A binder for the mannose-6-phosphate isomerase type II C-terminal domain-containing protein faces a problem of shape and chemistry. The site consists mostly of beta strands, whose exposed side chains mix water-avoiding hydrocarbon with tyrosines, histidines and lysines. A helical minibinder of 64 residues must cover the greasy parts while leaving the polar groups access to water or a partner.

Target sequence: MNVDSNEKVDRPWGYYINLYGDNNSGYRVKKIVVNVKGKLSLQSHDHRVEHWIIVKGEGRVIVGENCFSVGKGIHIYIPKKALHRIENIGEEDLELIETQIGDYLGEDDIIRYEDIYNRI

Starting binder: QLSNKQVAYSVVFILKMFAKYKIEDEKNGNGGKGEKFLEKAKKKFSKDKKMAKIVEILIKVLLQ

Predicted structure:
């Protein structure tokens, strides 16, 4: 059924699927799948907050100065401008739903950093 | 119709509850609480066009 399909966007760490919303709706919802040992780049964004809900697997999360482990059912809030990253530390795909909320949700709001937390 | 902010927070709420029920289902050997919760969410939000579409998408993505 082609009307229900959303296209995967492949990345070296896994993939995501845009589920709903756009730059002008004030929110966007994505499913993010992180392969075993996959790690997203450390990022921040100025104009949006993010809510991450873990639905499968185990991860290690950085938000600001905090680094902690998460599993199914855990909610992570990412404020505007906060450094954040998630890494799969489990033995299966890590799956989360990301809800972006803000006045501007364009991809050019992403600031990527060197991994200043390699020593973890 | 719900505002965009109300839609966004409703999505976050639905996801939090689904994830918790999924944990309970796995502990109890497959009770189906996550699926039942999503069907209740579908019914609860059926009158809001944006939420109805989003909940249908979430059901397809989370229960596949």
């Amino acid at each position: 059924m082609n009307v229900d399909s959303n296209e995967k966007v492949d990345r070296p760490w896994g993939y995501y699927i845009n589920l709903y919303g756009d730059n002008n709706s004030g929110y966007r919802v994505k499913k993010i799948v992180v392969n075993v040992k996959g790690k997203l780049s450390l990022q921040s964004h100025d104009h949006r907050v993010e809510h991450w809900i873990i639905v499968k697997g185990e991860g290690r999360v950085i938000v600001g100065e905090n680094c902690f482990s998460v599993g199914k059912g855990i909610h992570i809030y990412i404020p505007k401008k906060a450094l954040h990253r998630i890494e799969n530390i489990g033995e299966e795909d890590l799956e989360l739903i990301e809800t972006q909320i803000g006045d501007y949700l364009g991809e050019d709001d992403i600031i990527r950093y060197e991994d200043i937390y390699n020593r973890i | 119709q719900l505002s965009n902010k109300q839609v966004a927070y409703s999505v976050v709420f639905i996801l939090k509850m689904f994830a918790k029920y999924k944990i309970e289902d796995e502990k109890n050997g497959n009770g189906g609480k996550g699926e039942k919760f999503l069907e209740k969410a579908k019914k609860k939000f059926s009158k809001d066009k944006k939420m109805a579409k989003i909940v249908e998408i979430l059901i397809k993505v989370l229960l596949q």

All structures and effects on binding described here come from a prediction model, not from laboratory tests. Every replacement is in the binder, and each round is compared with the best design so far.

## Round 1: positions 16 and 26

If the starting binder acquires K16T and E26K, which way would binding move? Downward, the model predicts. In the binder's first helix, Lys16 lies against the target's Ile53 and His75, which the shorter threonine hardly reaches. Glu26 forms a salt bridge with the target's Lys72, whereas a lysine there brings a like charge and finds no lasting partner. Either loss could explain the decline.

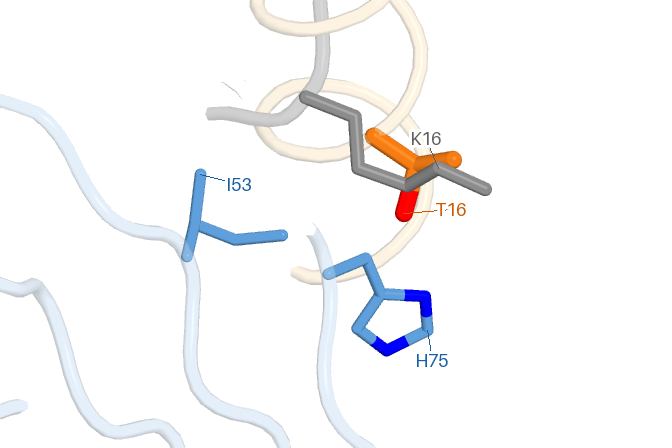
K16T beside the target's Ile53 and His75, with the old side chain gray, the new one orange and target residues blue. Dashes in these pictures mark polar contacts in a single prediction; the text counts only contacts that most of the models share.

## Round 2: positions 19 and 54

Can the variant with A19N and I54A out-bind the best design so far? No, it is predicted to fall far short. No reliable bound arrangement emerges, so only the old contacts offer clues. The binder's Ala19 grazes the target's Ile53, Ile54 and Gly73, where a larger, polar asparagine may fit poorly. The binder's own Ile54, in its third helix, rests on the target's Tyr20 and Tyr27, and alanine would cover less of those rings.

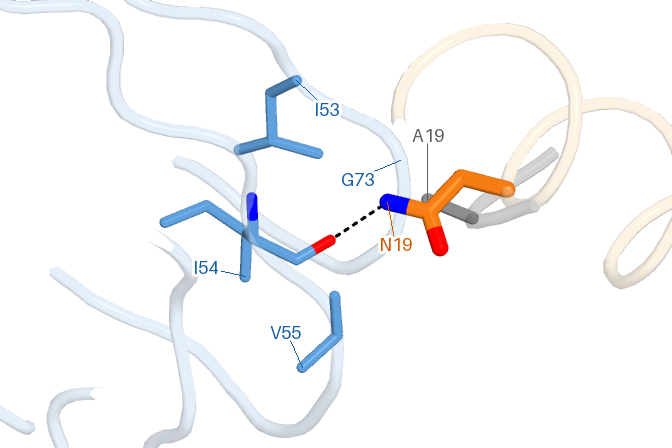
A19N with the target's Ile53, Ile54, Val55 and Gly73.

## Round 3: positions 12 and 23

Do V12F and I23P leave binding intact? No, they severely impair predicted binding, and the model cannot place the binder with confidence. The binder's Val12 sits against the target's His51 and Thr99, perhaps too snugly to admit a phenyl ring. Ile23 contacts the target's Lys72, but proline also threatens the first helix itself, since it cannot donate a backbone hydrogen bond.

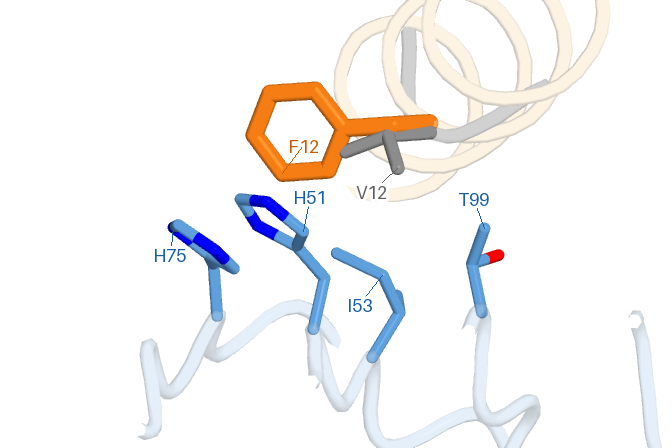
V12F among the target's His51, Ile53, His75 and Thr99.

## Round 4: positions 8 and 54

In which direction do A8I and I54N shift affinity? Predicted affinity drops steeply, and the binder's placement becomes uncertain. Its Ala8 already touches the target's Tyr27 and Ile101 with just a methyl group, so isoleucine may crowd them. Asparagine at binder position 54 would meanwhile offer a polar amide where hydrocarbon meets the target's tyrosines.

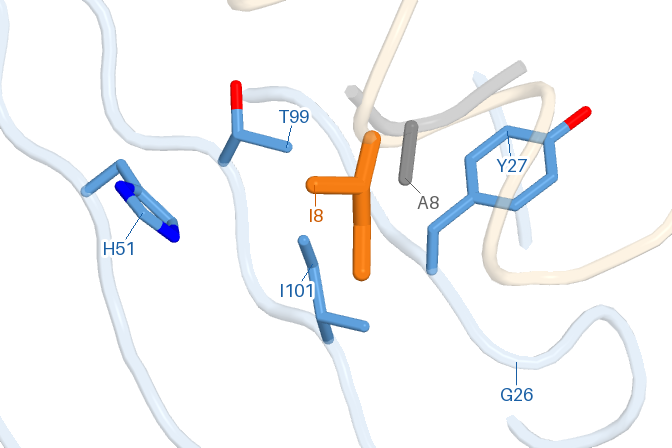
A8I, with the variant laid onto the earlier design's pose, near the target's Gly26, Tyr27, His51, Thr99 and Ile101.

## Round 5: positions 7 and 50

How would you describe the impact of V7L and K50S on binding? Strongly negative in the prediction, with no dependable complex. The binder's Val7 leans on the target's Tyr27, while Lys50, in the third helix, only brushes that ring and the target's Tyr20. Leucine keeps the hydrocarbon character and serine gives up little contact, so the contacts do not explain a loss this large.

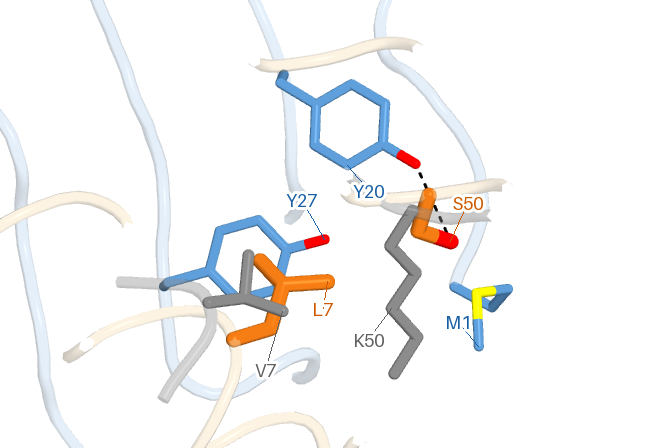
K50S and V7L with the target's Met1, Tyr20 and Tyr27.

## Round 6: positions 20 and 62

Do K20E and L62E sacrifice binding strength? Yes, modelled strength falls. Binder position 20 has no persistent target contact with either charge. Leu62, near the end of the third helix, covers the target's Val55 and Ile97, while glutamate keeps only a faint touch on Val55. A carboxylate is a poor match for this greasy patch, making L62E the likelier cause, though it is not tested alone.

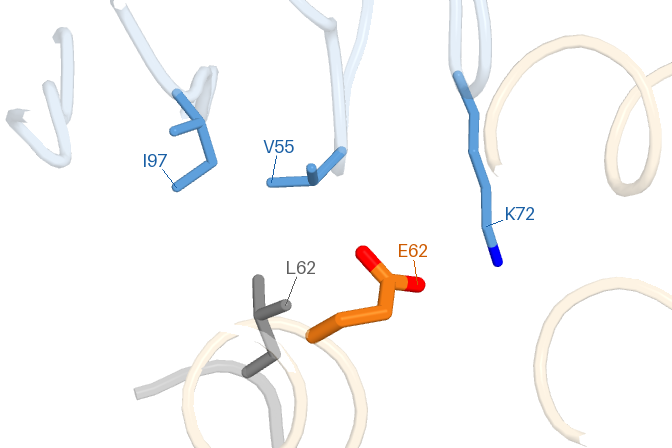
L62E near the target's Val55, Lys72 and Ile97.

## Round 7: positions 16 and 23

Suppose the best design so far gains K16R and I23V: where would binding go? Upward, according to the model. The binder's Lys16 rests on the target's Ile53 and His75; arginine concentrates on His75, lying against it and forming a hydrogen bond. Val23 only skims the target's Lys72 and Gly73, a lighter contact than isoleucine makes with Lys72. Arginine's reach and flat, hydrogen-bonding tip plausibly explain the gain, and both replacements are carried forward.

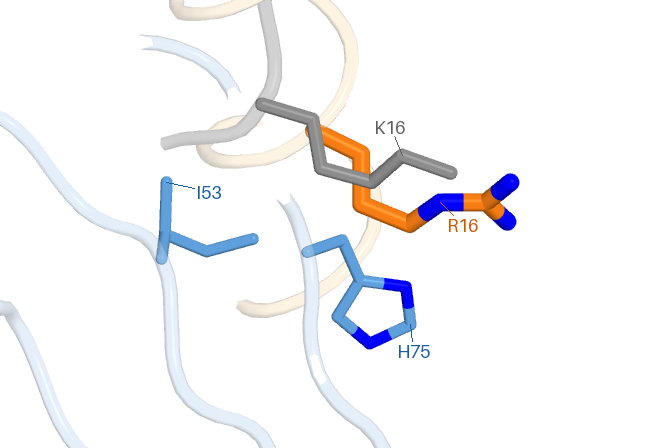
K16R beside the target's Ile53 and His75.

## Round 8: positions 8 and 57

Can a binder carrying A8F and I57F outdo the best design so far? No, its predicted binding is far weaker, and it finds no convincing position on the target. Phenylalanine at binder position 8 would need much more room beside the target's Tyr27 and Ile101 than alanine does. In the third helix, Ile57 meets the target's Leu19, a hydrocarbon pairing that a rigid ring may disturb.

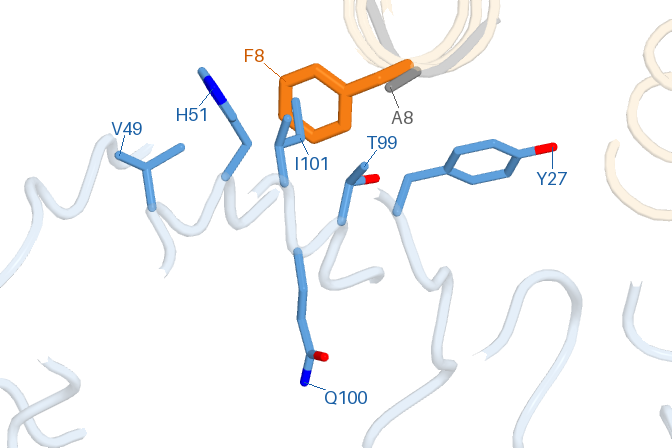
A8F, with the variant laid onto the earlier design's pose, near the target's Tyr27, Val49, His51, Thr99, Gln100 and Ile101.

## Round 9: positions 4 and 8

Does binding survive N4Q and A8L intact? No, it is expected to suffer badly, and no trustworthy complex appears. The binder's Asn4 hydrogen-bonds to the backbone of the target's Ser25 and nestles against that loop residue and Tyr27. Glutamine keeps the amide, but its extra carbon could spoil the geometry. Leucine again adds bulk at binder position 8.

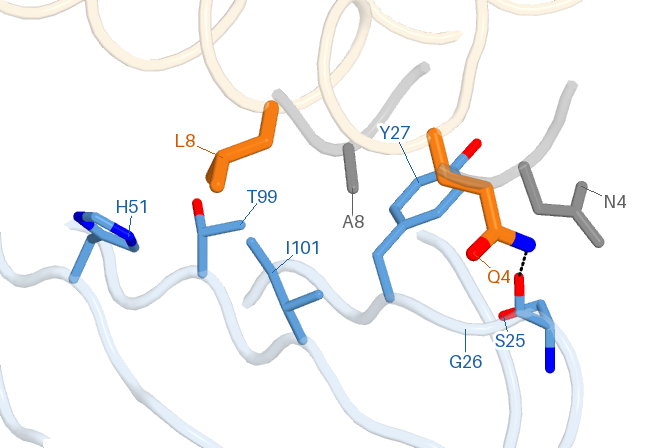
N4Q and A8L with the target's Ser25, Gly26, Tyr27, His51, Thr99 and Ile101.

## Round 10: positions 50 and 57

Which way do K50W and I57E push affinity? Sharply downward in the model, which leaves the binding arrangement unresolved. Glutamate would put a charge where the binder's Ile57 covers the target's Leu19, probably shedding water with no compensating partner. Tryptophan replaces a flexible lysine that scarcely meets the target's Tyr20 and Tyr27, and its bulk could also contribute.

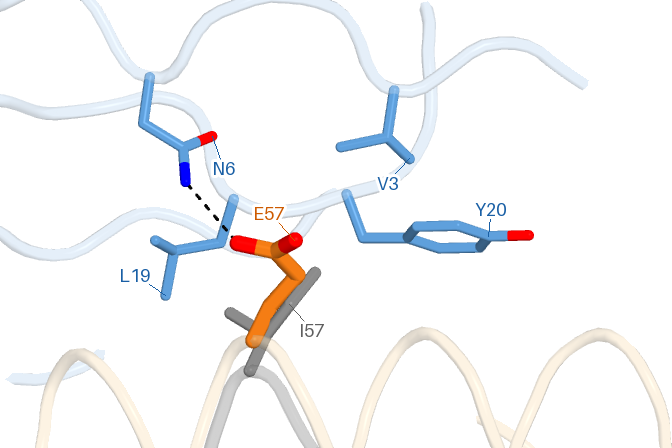
I57E near the target's Val3, Asn6, Leu19 and Tyr20.

## Round 11: positions 50 and 54

What is the impact of K50L and I54T on binding? Heavily negative, as computed, with no credible docked structure. Threonine branches like the binder's Ile54 but is smaller and more polar, so it may cover the target's Tyr20 less well. Any help from leucine at the lightly engaged binder position 50 is not enough to rescue the pair.

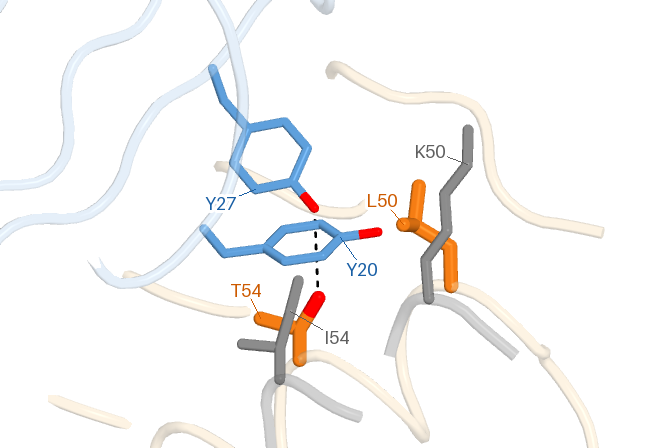
K50L and I54T beside the target's Tyr20 and Tyr27.

## Round 12: positions 15 and 26

Is binding strength sacrificed with L15E and E26K? Yes, a great deal of predicted strength is lost. The binder's Leu15 spans the target's Ile53 and Ile97; glutamate keeps Ile53, loses Ile97 and hydrogen-bonds to the target's Thr99. Lys26 gives up the salt bridge to the target's Lys72. The binder shifts, and its Arg16 loses the hydrogen bond to the target's His75. One new polar bond apparently cannot repay these losses.

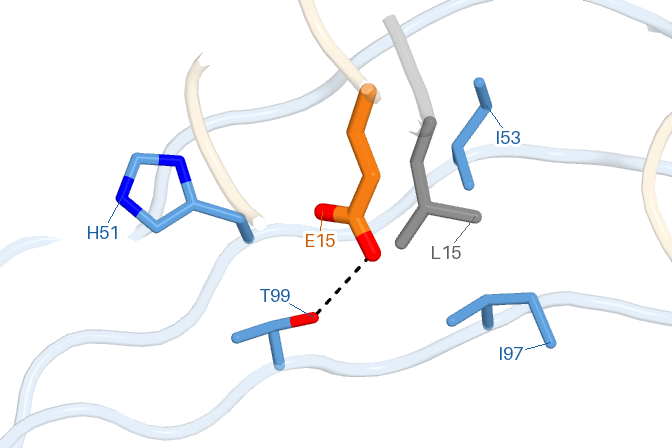
L15E among the target's His51, Ile53, Ile97 and Thr99.

## Round 13: positions 4 and 57

If the best design so far takes on N4Y and I57Y, how would binding move? Far downward, the model suggests, without settling on a bound structure. Tyrosine is unlikely to reproduce the short hydrogen bond from the binder's Asn4 to the target's Ser25 backbone. At binder position 57, a second aromatic replacement may fit the target's Leu19 less well than isoleucine, although neither ring is tested alone.

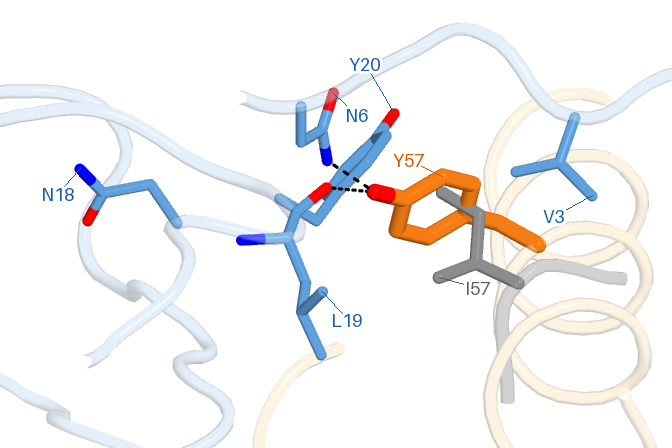
I57Y near the target's Val3, Asn6, Asn18, Leu19 and Tyr20.

## Round 14: positions 8 and 54

Can the A8L and I54V variant bind more tightly than the best design so far? No, it trails far behind in the prediction, and its placement is unreliable. Valine trims just one carbon from the binder's contact with the target's Tyr20, while leucine adds three beside the target's Tyr27 and Ile101. Crowding at binder position 8 fits the earlier rounds, but every variant at position 54 has also fared badly, so either could be responsible.

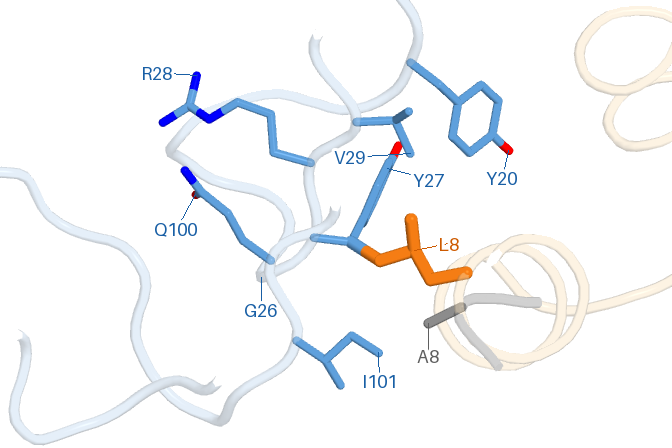
A8L with the target's Tyr20, Gly26, Tyr27, Arg28, Val29, Gln100 and Ile101.

## Round 15: positions 7 and 8

Do V7I and A8G leave binding intact? Yes, and they are predicted to improve it. The binder's Ile7 keeps valine's contact with the target's Tyr27. Gly8 only grazes the target's Tyr27, Thr99 and Ile101, while the binder's Val11 gains contact with Thr99. Glycine usually destabilizes a helix, but here losing a methyl may let the helix settle closer. Neither replacement can be credited alone, and both are kept.

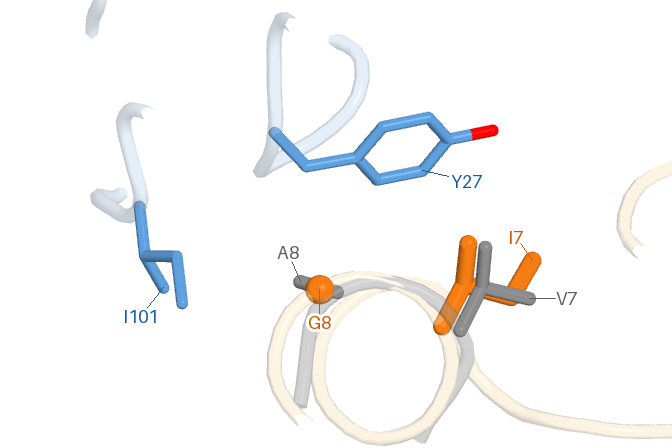
A8G and V7I beside the target's Tyr27 and Ile101.

## Round 16: positions 4 and 23

In which direction do N4D and V23E move affinity? Computed affinity falls a long way. The binder's Asp4 still touches the target's Ser25, Gly26 and Tyr27, but the backbone hydrogen bond is gone, probably because aspartate lacks asparagine's donor group. Glu23 loses valine's contact with the target's Lys72 and forms no steady salt bridge. The binder's Glu26 also stops packing against that lysine, while its Val11 picks up the target's Val29.

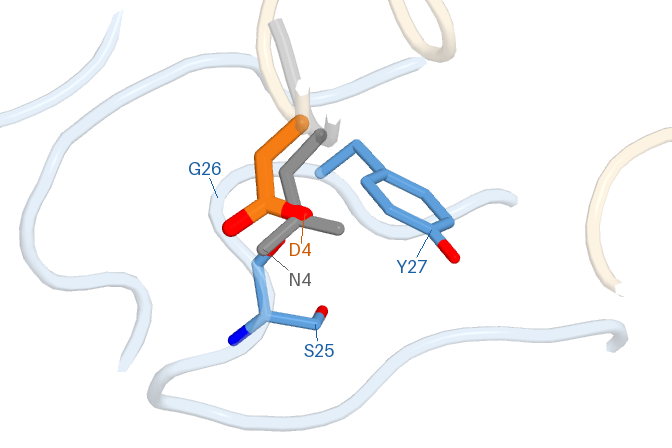
N4D at the target's Ser25, Gly26 and Tyr27.

## Round 17: positions 19 and 22

How would you describe the effect of A19G and K22L on binding? Positive, by the model's reckoning. The binder's Lys22 has no stable target contact, whereas leucine lies against the target's Val55 and Lys72, whose long stem offers hydrocarbon too. Gly19 touches the target's Gly73 more lightly than alanine does, perhaps making room. The binder's Leu62 regains the target's Val55 and Ile97, although Val23 and Glu26 no longer pack against Lys72. Fuller hydrophobic coverage is a plausible reason for the gain, and both replacements are carried forward.

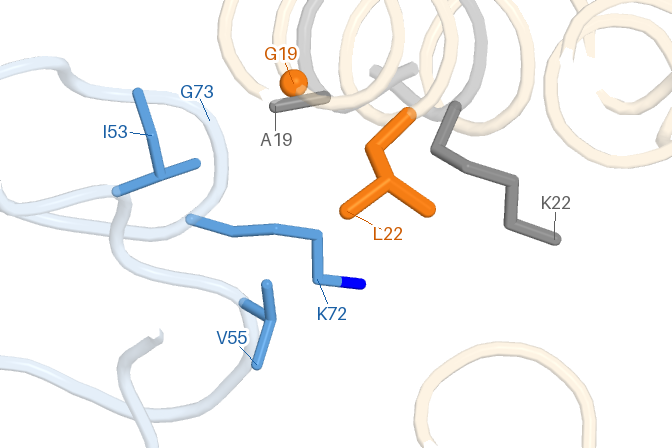
A19G and K22L with the target's Ile53, Val55, Lys72 and Gly73.

## Round 18: positions 9 and 54

Do Y9S and I54E cost binding strength? Yes, the expected loss is large, and the model offers no secure placement. The binder's Tyr9 rests on the target's Ile101, which serine is probably too short to cover. Glutamate at binder position 54 would set a charge against the target's Tyr20 in place of hydrocarbon.

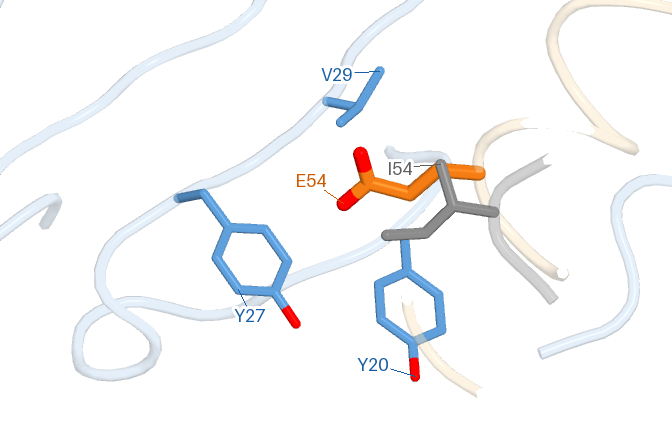
I54E, with the variant laid onto the earlier design's pose, near the target's Tyr20, Tyr27 and Val29.

## What this target wants

The best design overall comes from round 17 and carries V7I, A8G, K16R, A19G, K22L and I23V. Its interface is modelled with confidence, and it is predicted to bind far better than the start.

Final binder: QLSNKQIGYSVVFILRMFGKYLVEDEKNGNGGKGEKFLEKAKKKFSKDKKMAKIVEILIKVLLQ

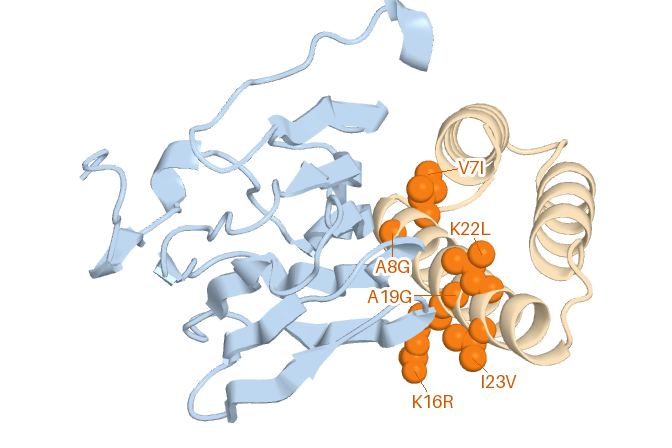
The whole final complex, with the target pale blue, the binder pale orange and side chains that differ from the start as orange spheres.

The predictions favor hydrophobic coverage by two helices. In the first, the binder's Ile7 and Tyr9 cover the target's Tyr27 and Ile101, Val11 and Val12 meet the target's Thr99, Leu15 spans its Ile53 and Ile97, and Leu22 reaches its Val55. In the third, the binder's Ile54 covers the target's Tyr20, Ile57 and Val61 meet its Leu19, and Leu62 rests on its Val55 and Ile97.

The favored polar residues are specific: the binder's Asn4 for the target's Ser25 backbone, Glu26 for a salt bridge to its Lys72, and a long Arg16 against its Ile53 and His75, although the arginine's hydrogen bond is not retained in the final model.

Because replacements come in pairs, single-position lessons remain inferences. The predictions favor very small residues at binder positions 8 and 19 and keeping isoleucine at 54 and 57. They argue against bulk at 8 or 12, negative charge at 15, 54, 57 or 62, a positive charge at 26, and replacing Asn4 even with a close relative.